A phenylalanine sat in the middle of this site, on a beta strand with backbone hydrogen bonds to offer, with aliphatic side chains around it and a glutamate a few residues away. It belonged to our target, phosphopantetheine adenylyltransferase from Bacteroidota. Every structure and binding outcome I'll describe was predicted by computer, and none was measured.

Here is the target: MKIAVFPGSFDPITKGHEDIVRRALPLFDKIIVALGTNSTKSYYFSEEERLSFLKASFADDPKVEIDRFPQLTVDYCKEKGADFILRGLRNSNDFNYEVSIAMLNRDLGDGLETIFLLTAPEYSYYSSTVVREILKGNGDGALFVPDNCQQLLRDAQAKR

And here is the starting design, a minibinder of 64 residues: MSFVEFALEELKKIVAEEGLPGYRSSYITDDDVLVISFKGTPEEARKLVAFILKLEDEWLKKQQ

Backbone model:
């Protein structure tokens, strides 16, 4: 059984993340979109809000499981029987490069294979950082997240 | 030429010319996604990621 873990903060999930997962579905029997919870970072959306966006985004995808995990990604992968870590390349901006490198340092381990997906550049502007900047400027950042979670995001933003 | 076709060509070129530790394989799917399989150290992964991230700029220059 080929199980891949797609780990991230998803603050929020974007259409870029959604695209990576959906294009990866043929490669695996299951993809776990996994919200890491062991960071000291300050987040724009609460953990429960981010989880709700993920669940809504993939509600109709039976091969996609949503989870959260507090341990190192390599330990989580062993627990779930996942031999693959899925990562998108060019999935954001300059800030995402630094985060991507930090996650690589934490995610590499014996027996795990990293699968990088590179898609067309048209999705490169759908980073979580860009979405958050639009929201802070009172723009409609929901346009850049998966359709099924847009209203959840707008409701969460309205409560701020 | 699509961006992913360009990226695959450049990746295969650097692998052939210099090697790329940790690189295992690469191919383009039927729906135009470049898939790269990697198994190596964090430093080796940094080099791969840095190489790929600059290819968009190089590809855009070729489109002019």
């Amino acid at each position: 059984m080929k199980i891949a873990v797609f780990p991230g903060s998803f603050d929020p999930i974007t259409k870029g993340h959604e695209d990576i997962v959906r294009r990866a579905l043929p490669l695996f029997d299951k993809i776990i979109v996994a919200l890491g919870t062991n960071s000291t970072k300050s987040y724009y959306f609460s953990e429960e809000e981010r989880l709700s966006f993920l669940k809504a985004s993939f509600a109709d995808d039976p091969k996609v499981e949503i989870d959260r995990f507090p341990q190192l990604t390599v330990d989580y992968c062993k627990e779930k029987g996942a031999d693959f870590i899925l990562r998108g390349l060019r999935n954001s901006n300059d800030f995402n490069y630094e985060v991507s490198i930090a996650m690589l340092n934490r995610d590499l381990g014996d027996g795990l294979e990293t699968i990088f997906l590179l898609t067309a550049p048209e999705y490169s502007y759908y980073s979580s950082t860009v979405v958050r900047e639009i929201l802070k400027g009172n723009g409609d950042g929901a346009l850049f997240v998966p359709d099924n979670c847009q209203q959840l995001l707008r409701d969460a933003q309205a409560k701020r | 030429m699509s961006f992913v076709e360009f990226a695959l060509e450049e990746l295969k070129k650097i692998v052939a010319e210099e090697g790329l530790p940790g690189y295992r394989s690469s191919y383009i799917t039927d729906d135009d996604v470049l898939v790269i399989s990697f198994k190596g150290t964090p430093e080796e992964a940094r080099k791969l990621v840095a190489f790929i991230l600059k290819l968009e700029d190089e590809w855009l220059k070729k489109q002019q």

That phenylalanine was the target's F116. The binder laid its second strand alongside it, with L34, I36 and F38 making backbone hydrogen bonds to target L118, F116 and T114, while its two helices covered the neighbouring surface. Each trial made substitutions in the best design so far, which I'll call the reference.

## Trial 1

V33->D + W59->V: predicted binding deteriorated sharply versus the reference. Binder V33 had nestled against target R23, L117 and T119, while W59 only grazed target P121. The variant could not be placed reliably. Despite the nearby arginine, a carboxylate may have been costly to bury beside a leucine, though I can't separate that from losing the tryptophan.

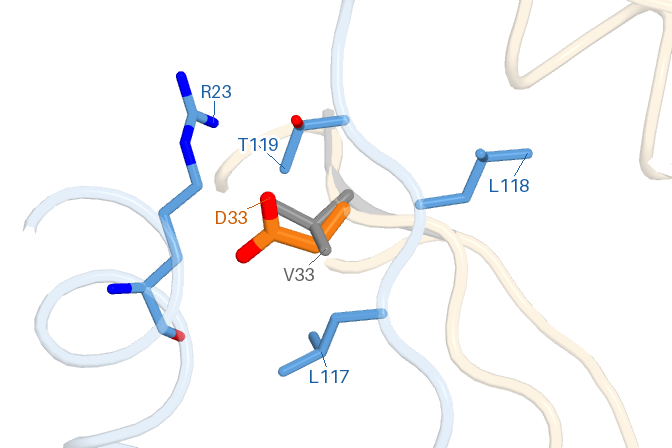
V33->D laid onto the earlier pose, with the old side chain gray, the new one orange, and target R23, L117, L118 and T119 blue. Dashes in these pictures mark polar contacts in a single prediction; the discussion ignores those that don't recur across predictions.

## Trial 2

For V4->L + L53->F, the computed call was no real difference. Binder position 4 traded target T119 for L118, and position 53, on the second helix, left target Y97 for R90 and N91. These may have been roughly even exchanges. The starting design remained the reference.

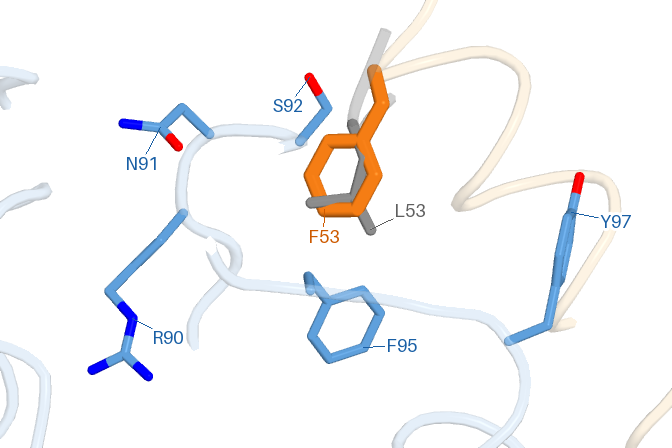
L53->F with target R90, N91, S92, F95 and Y97.

## Trial 3

My read on D32->A + F38->H was a large loss in predicted affinity. Binder D32 had only brushed target R23, but F38 had both paired with the target's strand and leaned on its F116. No dependable pose emerged. I suspect the more polar histidine was a poor partner for that ring.

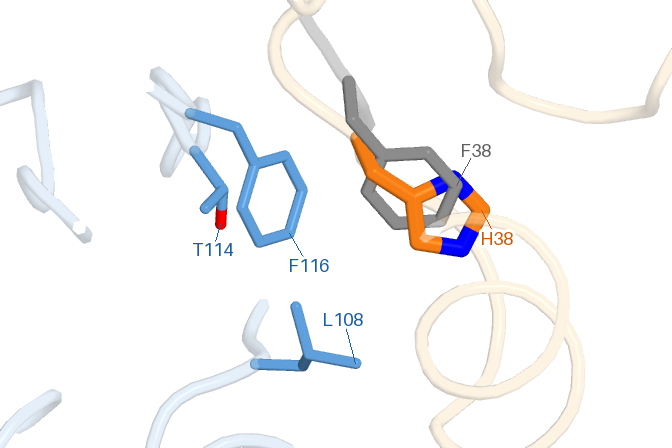
F38->H laid onto the earlier pose, with target L108, T114 and F116.

## Trial 4

With G40->A + I52->V + E56->M in place, the design was expected to bind far worse. On the binder's second helix, I52 had contacted target L89 and L118, and E56 had formed a salt bridge with target R90. The binder's loop glycine scarcely reached target L108. Methionine cannot make that bridge, but with the pose uncertain, the cause stayed open.

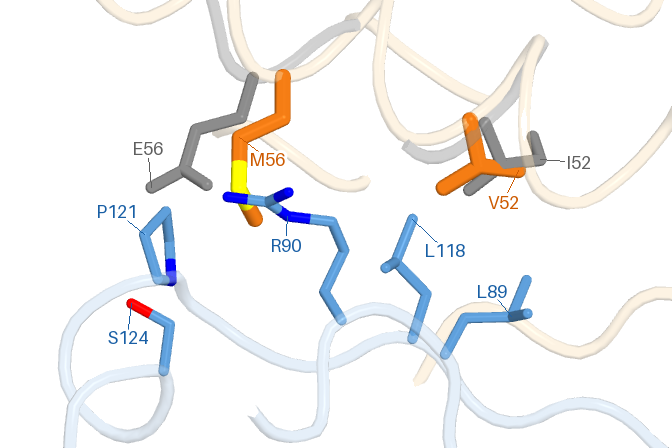
E56->M + I52->V laid onto the earlier pose, with target L89, R90, L118 and P121.

## Trial 5

S37->Y + G40->I + P42->H: modelled binding fell steeply, and no convincing complex formed. Binder S37 had hydrogen-bonded to target E113, and P42 had rested against target N105 and L108. Three larger side chains may have crowded the passage from strand to helix, or its backbone may have depended on the glycine and proline.

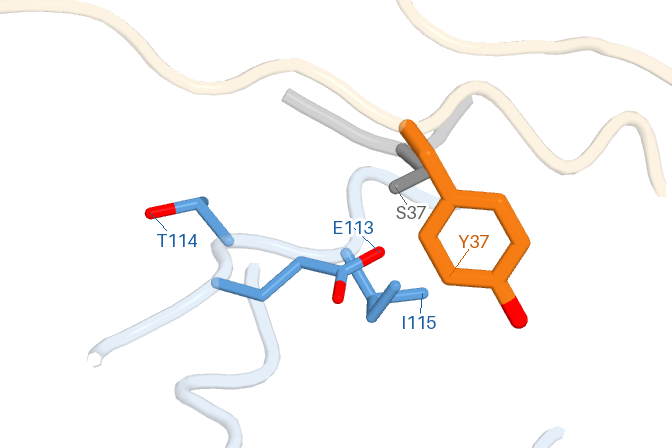
S37->Y laid onto the earlier pose, with target E113, T114 and I115.

## Trial 6

For R24->I + I36->A + A45->V, the prediction was far worse binding, with no trustworthy placement. Binder R24, on the first strand, had formed a salt bridge with target E113, which isoleucine cannot do. Binder A45 had just skimmed target L104 and L108. Alanine could in principle keep I36's backbone bond to target F116, so any harm there may have involved the binder's own packing.

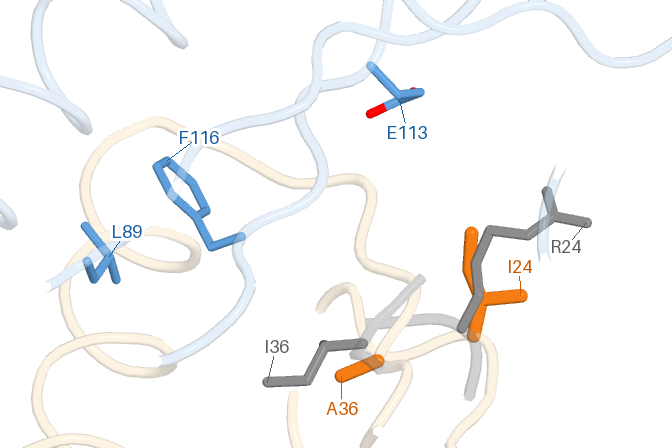
I36->A + R24->I with target L89, E113 and F116.

## Trial 7

I read D32->E + L48->S as a large drop in computed affinity. The first substitution kept the charge at a marginal contact with target R23. The second put a small polar group where the binder's second helix had met target F116. That seemed the likelier cause, although the variant's position was unresolved.

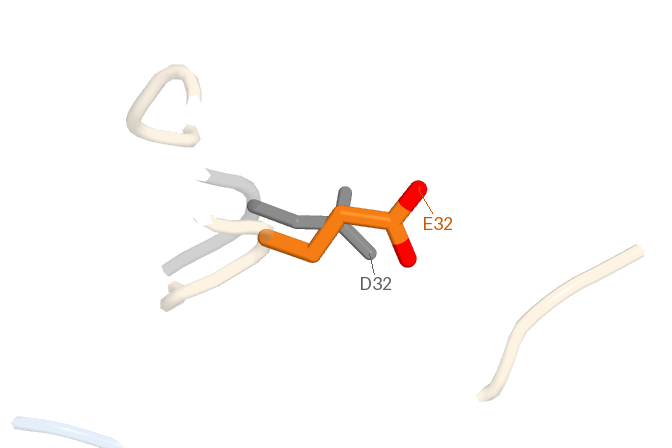
D32->E, with no target residue near enough to draw.

## Trial 8

Carrying A7->L + L48->I, the binder was predicted to bind much more weakly, and it found no reliable pose. Binder A7 had lain just within reach of target L118, perhaps with little room to grow. Isoleucine kept position 48 hydrophobic, but it branches closer to the backbone and may have fitted target F116 poorly.

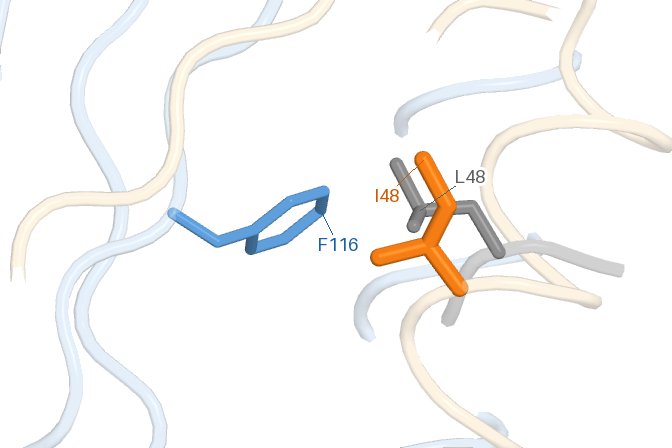
L48->I with target F116.

## Trial 9

V33->I + V35->S: predicted binding dropped far below the reference. These two valines on the binder's second strand had shared target L117, with V35 also reaching target L27. Serine would offer those leucines little cover, and isoleucine might crowd its neighbours, but there was no credible pose to check either idea against.

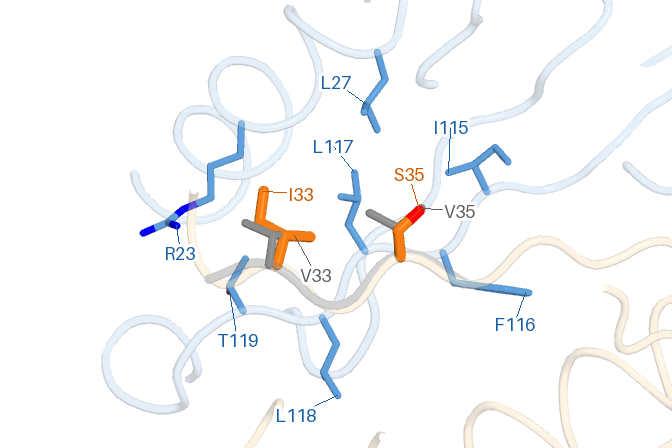
V33->I + V35->S laid onto the earlier pose, with target R23, L27, L117 and T119.

## Trial 10

The computed call on F3->Y + E56->A was far worse, and the binder sat differently. Its position 3 left target L118 and P121 for Y97, while position 56 exchanged target P121 and the R90 salt bridge for I101. Because the whole pose shifted, the new contacts said little about either side chain's fit at its original spot.

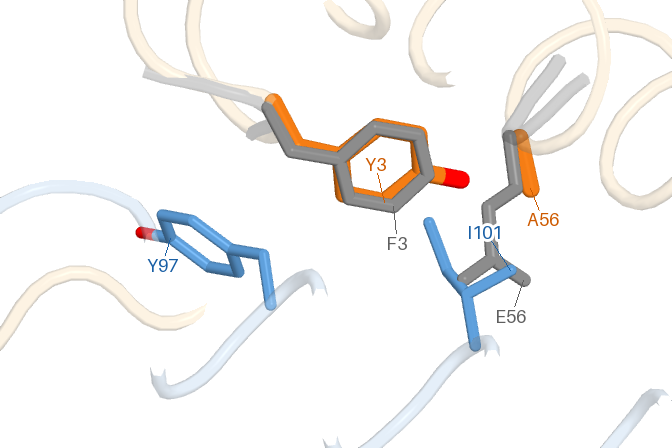
F3->Y + E56->A, with the old binder laid onto the new pose beside target Y97 and I101.

## Trial 11

My read on R24->Q + E56->L was a heavy loss in modelled affinity. The variant gave up the charges that had paired with target E113 and R90, and it had no clear docking position. Those pairs, at opposite ends of the interface, may have helped orient the binder.

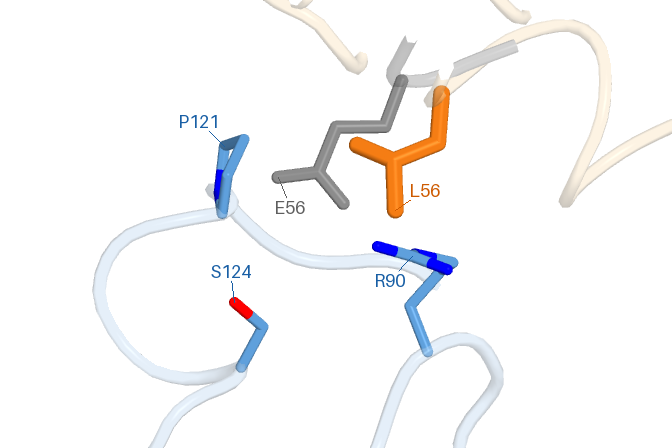
E56->L laid onto the earlier pose, with target R90, P121 and S124.

## Trial 12

With F3->M + F38->N in place, expected binding was far weaker. Binder M3 still met target L118 and P121. Binder N38 kept the backbone bond to target T114 but lost the contact with F116. Nearby, binder K39 gained target E113, and P42 lost target N105. My inference was that strand pairing needed hydrophobic cover over it.

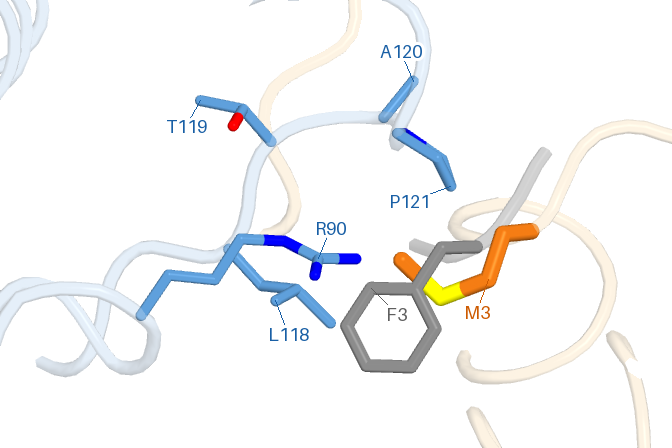
F3->M with target R90, L118, T119, A120 and P121.

## Trial 13

A7->E + F38->V: computed binding deteriorated badly, leaving no dependable pose. Glutamate would bring a charge close to target L118, and valine lacks the reach of the ring that had met target F116. Either could have hurt. The reference was still the starting design.

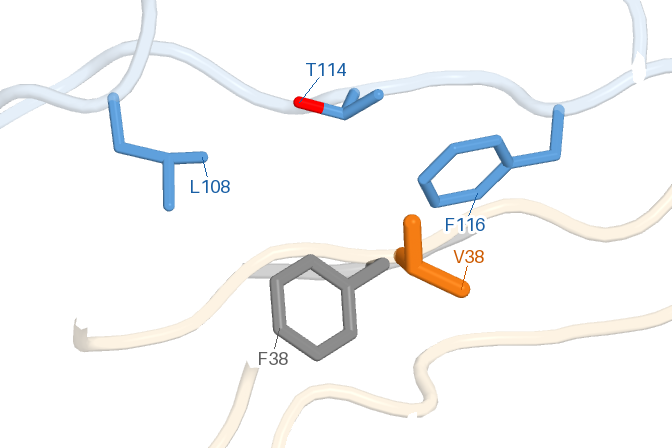
F38->V laid onto the earlier pose, with target L108, T114 and F116.

## Trial 14

For V4->I + R46->A, the call was better predicted binding. Binder position 4 still touched target T119, and position 46 still touched target I101, so the contacts alone didn't explain it. Perhaps isoleucine added useful nonpolar surface, or the target's I101 suited a small, helix-friendly neighbour better than a long charged one. Both substitutions entered the reference.

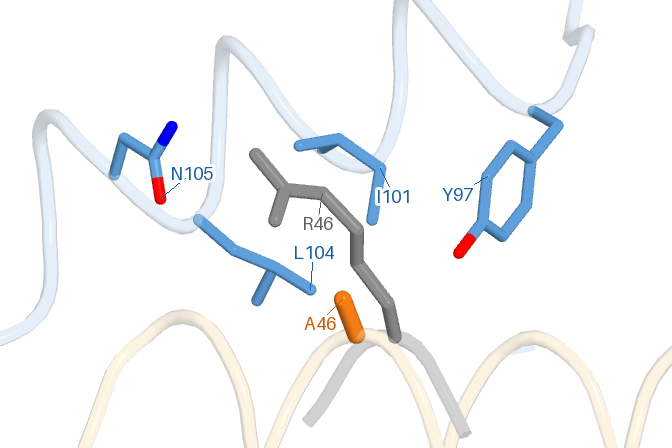
R46->A with target Y97, I101, L104 and N105.

## Trial 15

I read S37->N + A46->M as a major loss in predicted affinity, with no secure placement. Asparagine may have disturbed the hydrogen bond from binder position 37 to target E113. Methionine put a long side chain back beside target I101, where space may have been limited.

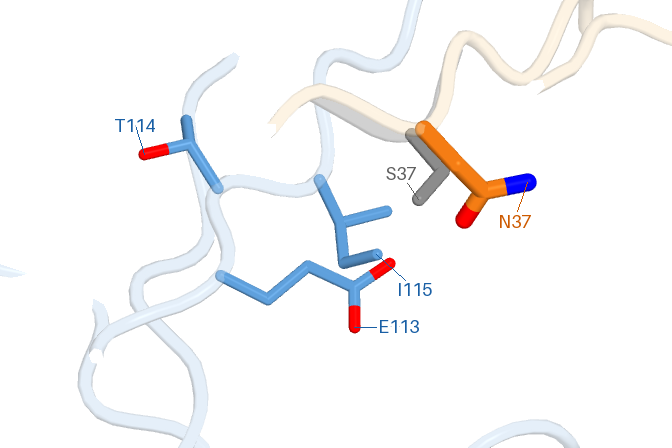
S37->N with target E113, T114 and I115.

## Trial 16

With R24->Y + L53->M + W59->R, the design was modelled as binding far worse. In this reference, binder L53 only grazed target N91, whereas W59 lay against target P121 and R24 paired with target E113. Losing the tryptophan or the salt bridge seemed the likelier trouble, though no firm pose was available to show it.

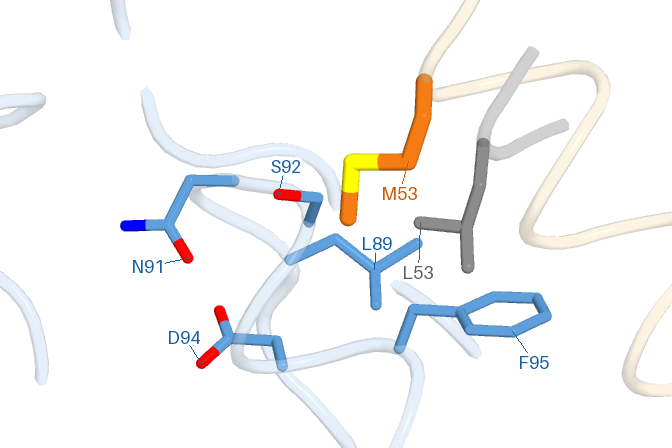
L53->M with target L89, N91, S92, D94 and F95.

## Trial 17

F3->Y + I52->V: predicted binding improved over the reference, and both were carried forward. Binder Y3 kept target L118 and P121, and V52 kept target L89 and L118. Elsewhere, binder I4 gained target L118 and E56 regained target P121, suggesting that the helices settled more closely. Each substitution had appeared in a much poorer variant, both times alongside a replacement of binder E56, so context evidently mattered.

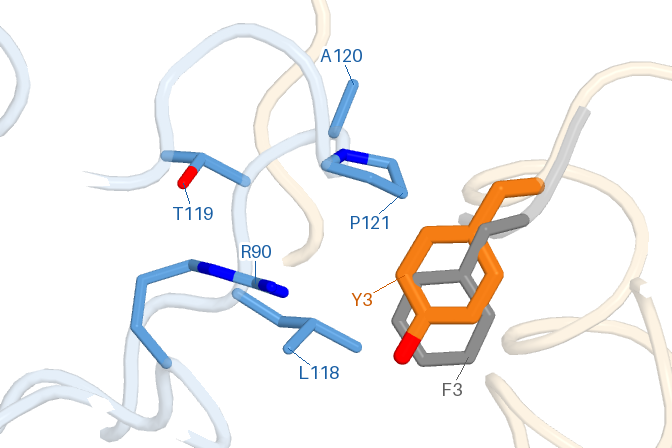
F3->Y with target R90, L118, T119, A120 and P121.

## Trial 18

The computed verdict on A7->Y + S37->H was far worse. Locally things looked attractive: binder Y7 pressed against target L118, and H37 kept the hydrogen bond to target E113 while adding I115. But binder I4 lost target L118, T119 and A120. The bulky tyrosine, one turn away, may have propped the first helix off the surface.

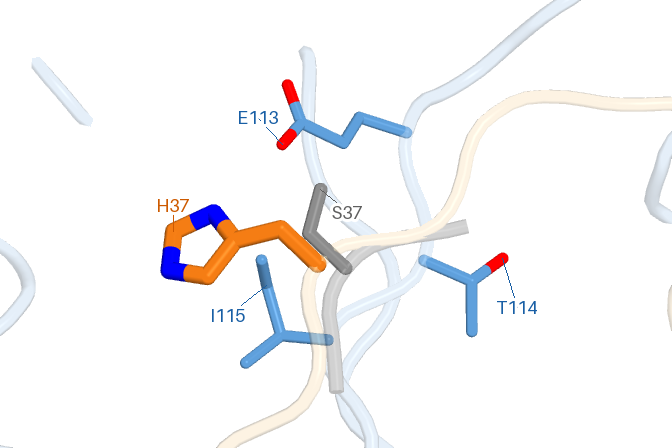
S37->H with target E113, T114 and I115.

## Trial 19

My read on I28->V + S37->R + D57->E was a gain in predicted affinity, and all three were kept. Where serine had made a hydrogen bond, binder R37 formed a salt bridge with target E113 and also lay along I115, although binder K39 lost target L112. Neither binder position 28 nor 57 contacted the target consistently. Arginine's charge and reach offered a plausible explanation, but it was never tested alone.

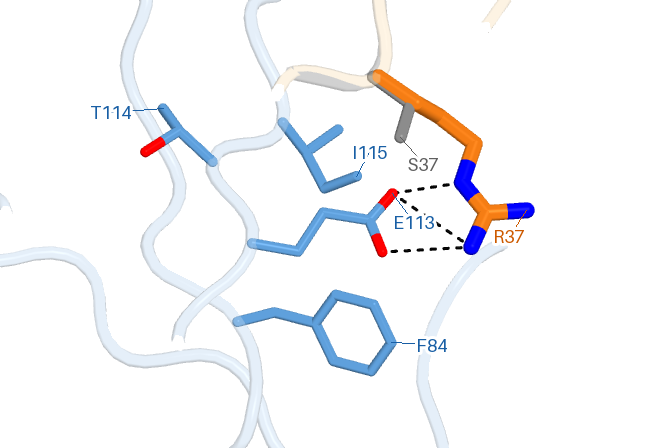
S37->R with target F84, E113, T114 and I115.

## What the predictions favored

The best design came from trial 19, and its predicted binding was far better than the starting design's. It carried F3->Y + V4->I + I28->V + S37->R + R46->A + I52->V + D57->E.

Here is its sequence: MSYIEFALEELKKIVAEEGLPGYRSSYVTDDDVLVIRFKGTPEEAAKLVAFVLKLEEEWLKKQQ

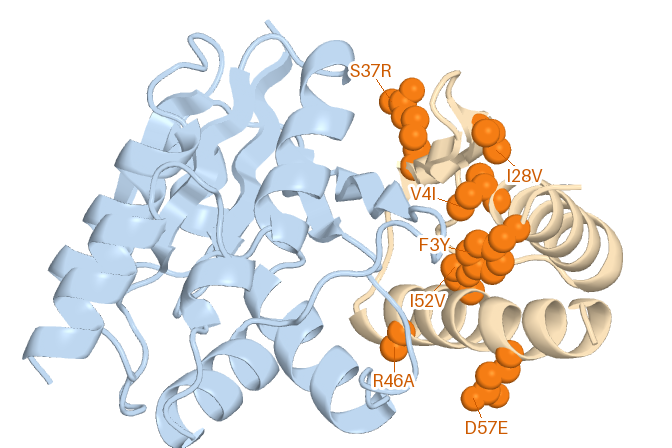
The whole final complex, with the target pale blue, the binder pale orange, and side chains that differ from the start as orange spheres.

So what did this target want? Substitutions always came in groups, so my answer for any one position is an inference. The predictions favored a paired strand surrounded by hydrophobic side chains. Binder L34, I36 and F38 supplied the backbone bonds, F38, L48 and V49 enclosed target F116, and valines at 33 and 35 covered target L117. Around target L118, the favored binder residues were an aromatic at 3, isoleucine at 4 and valine at 52, while alanine suited positions 7 and 46.

At the edges, the predictions favored complementary charge, with binder arginines at 24 and 37 facing target E113 and binder D31 facing target R23. Binder E56 also looked worth keeping, although its salt bridge to target R90 was absent from the final complex.

The changes they argued against were polar replacements at binder positions 33, 35, 38 and 48, bulk at 7 or 46, and loss of the charge at 24 or 56. Even hydrophobic swaps at binder 38 and 48 appeared only in much poorer designs, so beside the target's central phenylalanine, the predictions favored keeping phenylalanine and leucine.